The target was a toxin from Trueperella, with the sequence: MKLHASARKHQVNQGLTDDGIILAAEFALWVEPLDDENPQRELRLGFDDAGRLLETVVLIFDSGNELIIHAMKARPQYIALLP

The starting design was a 93-residue minibinder: DFKELFKKLSPESRKKVLRFLKKKLEMFELLKDDPKEFVREMIAYRLDEEDPEEAFKEAEKEYKRHAENMKKNPERYERMIEILKELLKELEQ

Modelled complex:
């Protein structure tokens, strides 16, 4: 899984790391398709290495390759989506 | 922050969140310990909200994704397990 530069725009202000973003996206607890386009976008909710719940958006290509294009601390509205 | 939001939840909502997190931890441990049981449990979990064909398809897709990630990044998989265990321990205090 790769991290696009657009996924780092909140990284400094929120104290996130590349490894933490990748962890949250790779082992997300919640996955929701955002569209049915190609590549498809998925919203993912997962914890980083500091125990913070992150929202990430991942592009999924036909090859099975994945690219993280958005990452930040999960907004409160998304926390309500957990069961 | 998630821990702060958790403390503000009603007792009922806190129980639901804890049950969800415990279930997810169990599922991630099954990924390594018993992959066939992982798939069966994921299908059962999805059947409440999806038809059987879609539940099977999505469970297999999720299994393949997590299994590949665990194989490529076993250290990150173990770290995720530890993070979930630590989080649950703190939330249940």

All structures and effects on binding described here came from computation, not experiment.

The first variant made the swaps H66D and R79K in the starting design, which served as the baseline. H66, in helix 4, had rested on target F27, and R79, in helix 5, had hydrogen-bonded to the backbone of target D49. By the model, binding was about as likely as before, and neither swap was kept. Both new residues only grazed the target, suggesting that the original contacts were dispensable.

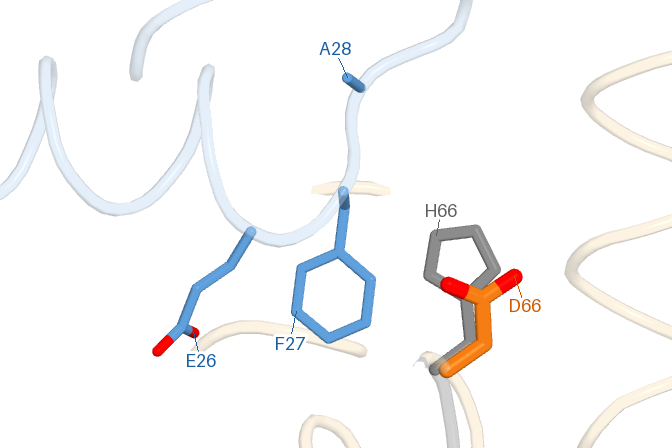
H66D, with the old side chain in gray, the new one in orange, and target E26, F27 and A28 in blue. In every panel, a dashed line is a polar contact in that particular model; the text counts only contacts that most of the models share.

D1E and F2I changed the binder's N-terminus. D1 had no stable contact, while F2, in helix 1, lay against target F47 and L53. The model judged this variant far less likely to bind. I2 touched target F47 and I79 but not L53, so the smaller, branched side chain may have covered this hydrophobic patch poorly.

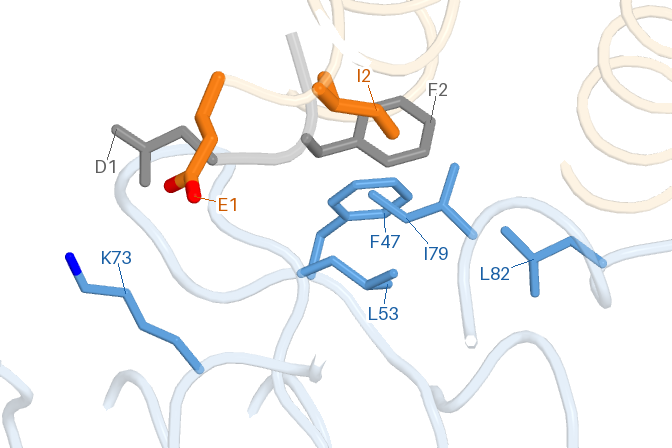
F2I and D1E, with target F47, L53, I79 and L82.

Next came D1E alone, at the loop position that had no steady partner. The predicted chance of binding hardly moved, and the baseline stood. E1 merely brushed target G51 and R52, which pointed to F2I as the damaging half of the previous pair.

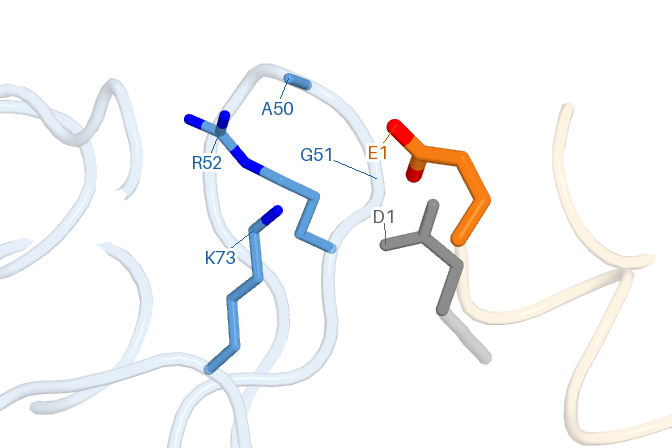
D1E, with target A50, G51, R52 and K73.

L84H replaced a helix 5 leucine that sat against target L29 and F47. Binding became far less likely in the model. The binder could not be placed reliably, perhaps because a rigid, polar ring fitted badly against these hydrophobic residues.

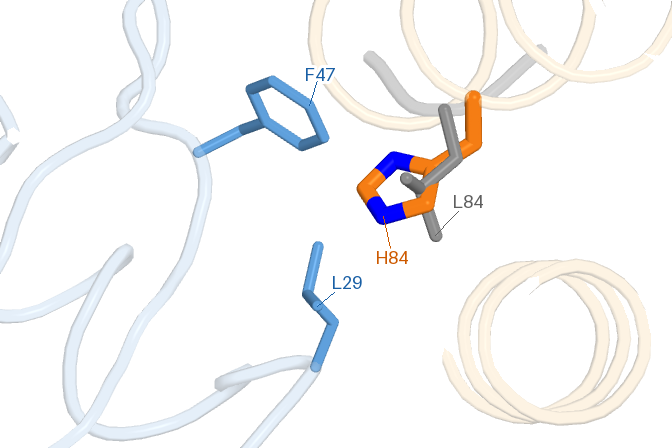
L84H, with target L29 and F47.

K61L and R76L removed two positive charges. K61, in helix 4, had formed a salt bridge with target E42. R76, in helix 5, had formed one with target E26 while lying across I22, L23 and F27. This variant was less likely to bind, by the model. L76 preserved the hydrophobic contacts, but L61 had no stable partner. Losing either salt bridge could have contributed.

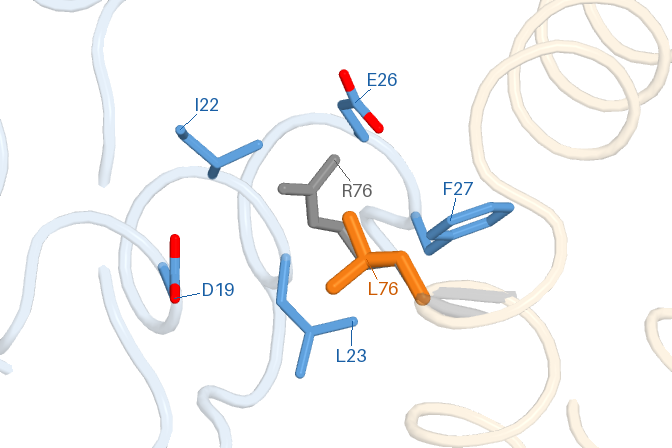
R76L, with target D19, I22, L23, E26 and F27.

Another variant combined F28Y with R76E. F28, in helix 2, had touched target F27 and L29, and R76 had paired with target E26. The model found binding far less likely. The binder adopted a different pose, with Y28 on target L81 and E76 out of steady contact. Repulsion between E76 and the acidic target residues nearby was a plausible cause, though the tyrosine's effect was not isolated.

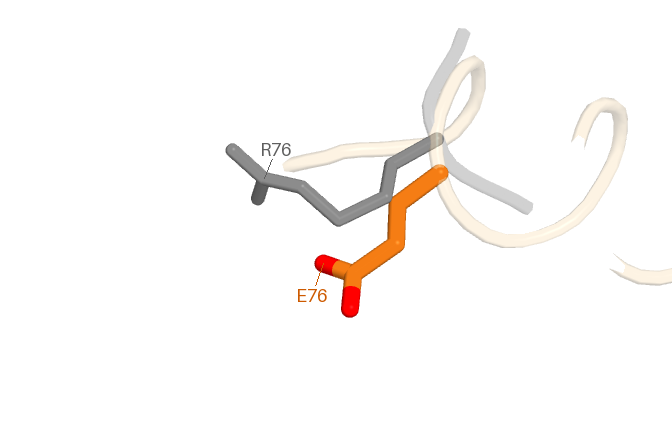
R76E, with the old binder laid onto the new pose and no target residue close enough to draw.

R79A trimmed away the side chain that bonded to the backbone of target D49. Modelled binding stayed about as likely, and the swap was not kept. A79 made no lasting contact, while binder K16 met target P83. As with R79K, the hydrogen bond appeared to matter little.

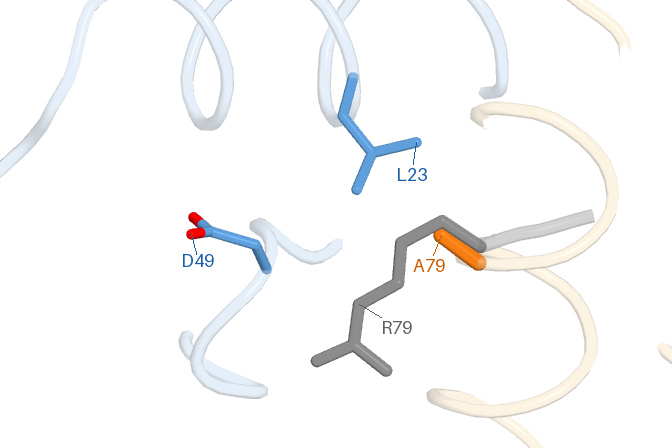
R79A, with target L23 and D49.

R76M and L87I both altered helix 5, where R76 had contacted target I22, L23, E26 and F27, and L87 had touched F47. The model saw little difference, so the baseline remained. M76 kept the hydrophobic contacts without the salt bridge, I87 reached target G51 as well as F47, and binder L5 met target P76. Flexible methionine may have mimicked the nonpolar stem of arginine, or the added contacts may have offset a loss.

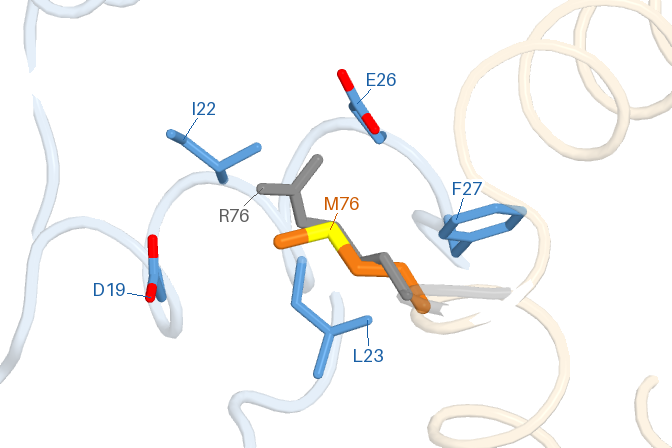
R76M, with target D19, I22, L23, E26 and F27.

L84Q put an amide where leucine had met target L29 and F47. The variant was about as likely to bind, by the model, and was set aside. Q84 lightly touched target F27 and L29. Binder H66 gained a hydrogen bond to the backbone of target E26, binder R76 traded target F27 for a salt bridge with D19, and binder F28 lost target L29. Glutamine's flexibility may have allowed an adjustment that histidine's ring did not.

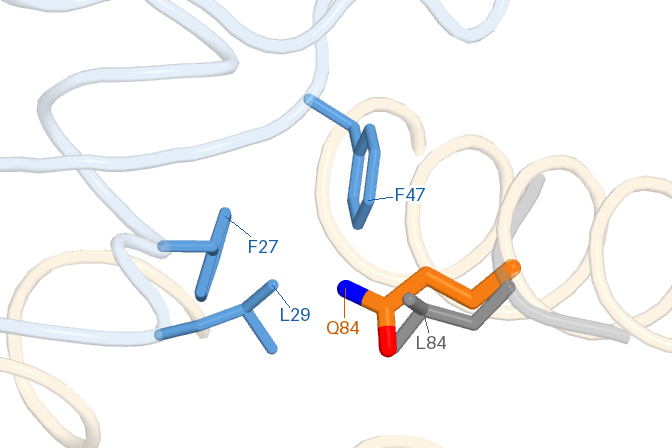
L84Q, with target F27, L29 and F47.

F20L was paired with R76W. F20, in helix 2, had nestled against target L29, L82 and P83, and R76 had spanned target I22, L23, E26 and F27. The predicted likelihood of binding fell sharply. No dependable pose emerged, so contacts could not show whether the smaller leucine, the bulky tryptophan or both were responsible.

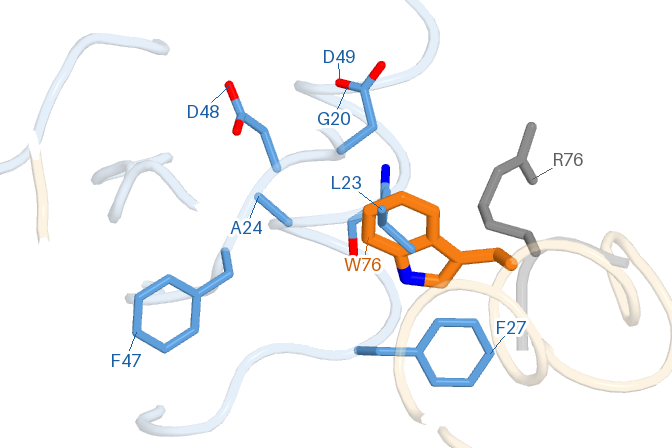
R76W, with the variant laid onto the earlier design's pose, near target L23, F27, F47 and D49.

R65I removed a helix 4 arginine that lay close to the like charge of target R44. The model rated the variant less likely to bind. I65 had no steady contact, although binder L5 and R76 gained target P76 and D19, respectively. These contacts did not explain the drop, but arginine may have offered attraction to nearby target E42 and E66.

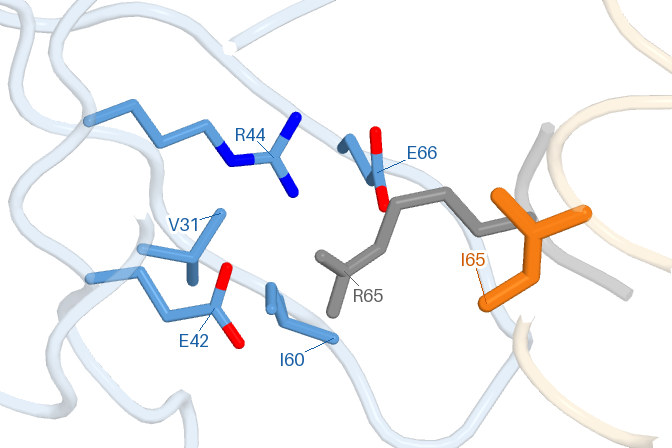
R65I, with target E42, R44 and E66.

F2L replaced the ring that lay on target F47 and L53. By the model, this variant was far less likely to bind. L2 held only F47, and a new salt bridge from binder R76 to target D19 did not compensate. Together with F2I, this suggested that hydrophobicity alone was insufficient and that the patch needed phenylalanine's size or flat shape.

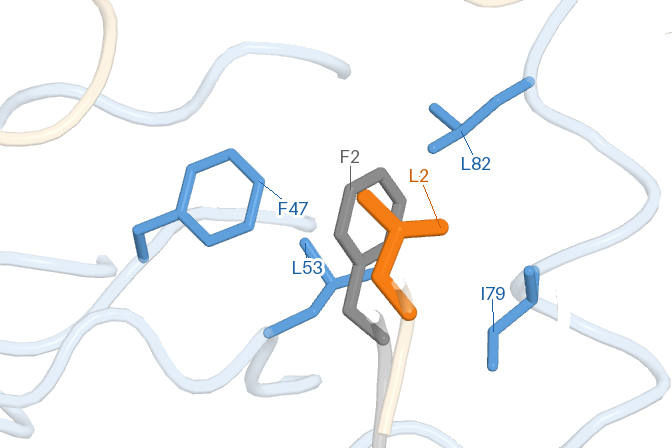
F2L, with target F47, L53, I79 and L82.

E62D and L87V each shortened a side chain. E62, in helix 4, had no stable target partner, and L87 had leaned on target F47. The variant was more likely to bind, by the model, and became the baseline. D62 remained out of contact, V87 touched target F47 and G51, binder L5 gained target P76, and binder M80 lost target L23. Compact valine may have seated the helix better, but isoleucine had made the same contacts, and neither swap was tested alone.

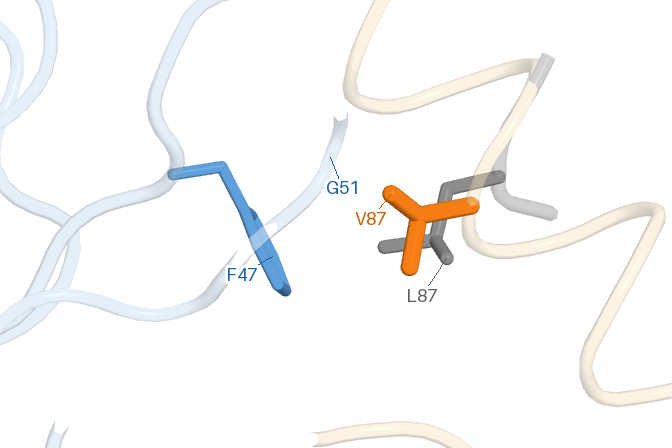
L87V, with target F47 and G51.

K61R changed a lysine that, in the new baseline, no longer held steadily to the target. Predicted binding was about equally likely, and lysine stayed. R61 found no partner either, consistent with a conservative swap outside the main contacts.

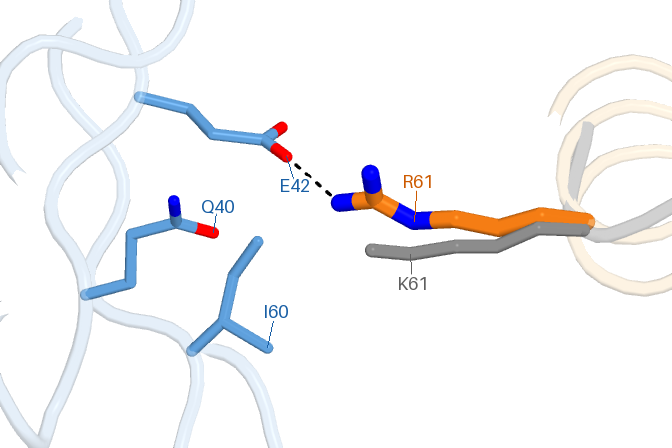
K61R, with target Q40, E42 and I60.

H66F replaced a histidine that now only skimmed target E26, F27 and A28. The model found binding more likely, and the swap joined the baseline. F66 settled against target F27, probably giving better ring-to-ring packing. Binder R65 and R76 also gained salt bridges with target E66 and D19, respectively, and binder M80 regained target L23.

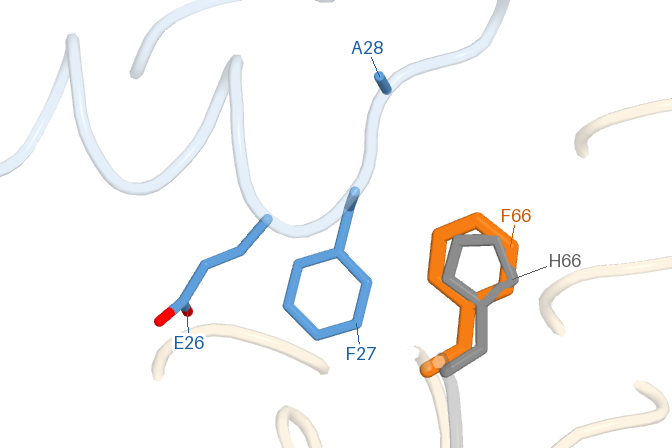
H66F, with target E26, F27 and A28.

E58M altered a helix 4 residue with no regular target contact. The modelled chance of binding was essentially unchanged, and the swap was dropped. Binder K16 picked up target P83, but M58 itself apparently lay too far away to contribute.

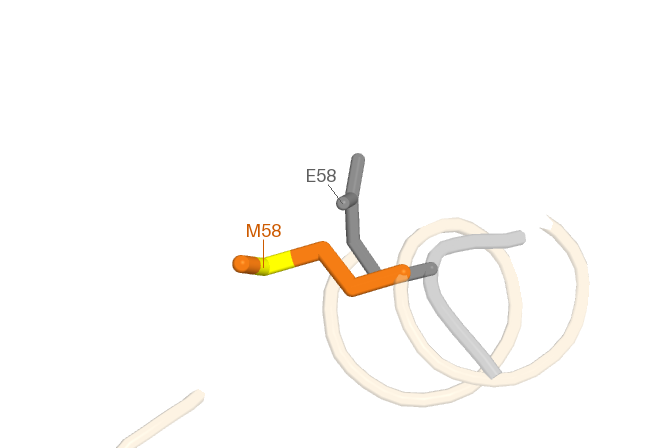
E58M, with no target residue close enough to draw.

R46Y and M70Y introduced two tyrosines. R46, in helix 3, had no stable contact, and M70, in helix 4, had grazed target F27. Binding was less likely, by the model. Neither tyrosine engaged the target. Binder F28 shifted from target F27 to L29, and binder R79 paired with target D19. Binder R65 lost its salt bridges to target E42 and E66, so the harm may have been indirect.

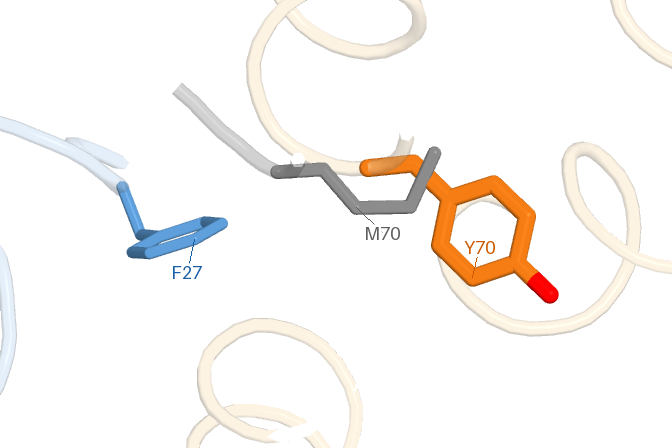
M70Y, with target F27.

V17I, in helix 2, was then combined with R46Y. Neither original residue had touched the target consistently. The model made this variant less likely to bind. The new residues stayed out of contact, while binder F20 gained target W30 and binder R76 bonded to the backbone of target D19. The binder's F28 shift and loss of R65 salt bridges recurred, casting suspicion on the shared R46Y without isolating it.

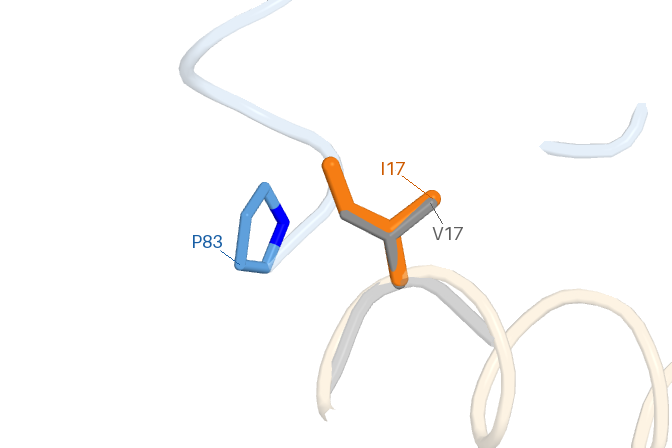
V17I, with target P83.

D48E lengthened a helix 3 side chain that had no steady target partner. By the model, binding was about as likely as before, and the baseline was retained. E48 also made no lasting contact, as might be expected this far from the target.

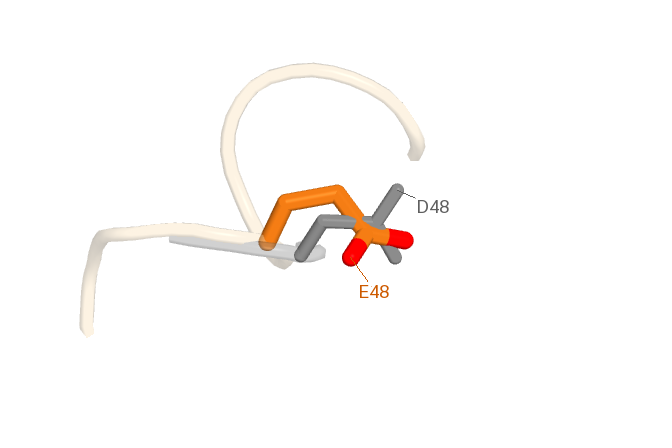
D48E, with no target residue close enough to draw.

The best design carried E62D, H66F and L87V, and was far more likely to bind than the start, by the model. Its interface was predicted with confidence, and its sequence was: DFKELFKKLSPESRKKVLRFLKKKLEMFELLKDDPKEFVREMIAYRLDEEDPEEAFKEAEKDYKRFAENMKKNPERYERMIEILKEVLKELEQ

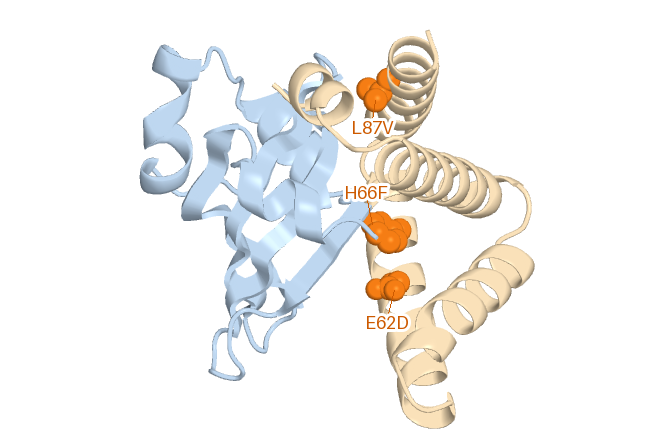
The final complex, with the target in pale blue, the binder in pale orange, and the side chains changed by E62D, H66F and L87V as orange spheres.

The predictions favored a binder that covered the hydrophobic surfaces around target F47 and F27. Around F47, they preferred phenylalanine at binder position 2, supported by L21, L84 and a compact V87, whose benefit was not separated from that of E62D. Around F27, they preferred phenylalanine at binder position 66, alongside F28, Y77 and M80. Binder F20 covered target L29, L82 and P83, while binder K24 and N69, which were never varied, hydrogen-bonded to the target backbone.

The target's acidic residues were best matched by arginine at binder position 65, facing target E42 and E66, and by a long, flexible side chain at position 76, where arginine reached target D19 and E26. Binder position 79 was tolerant. The predictions argued against leucine or isoleucine at position 2, histidine at 84 and isoleucine at 65. With less certainty, because the swaps came in pairs, they also disfavored glutamate or tryptophan at 76 and tyrosine at 46.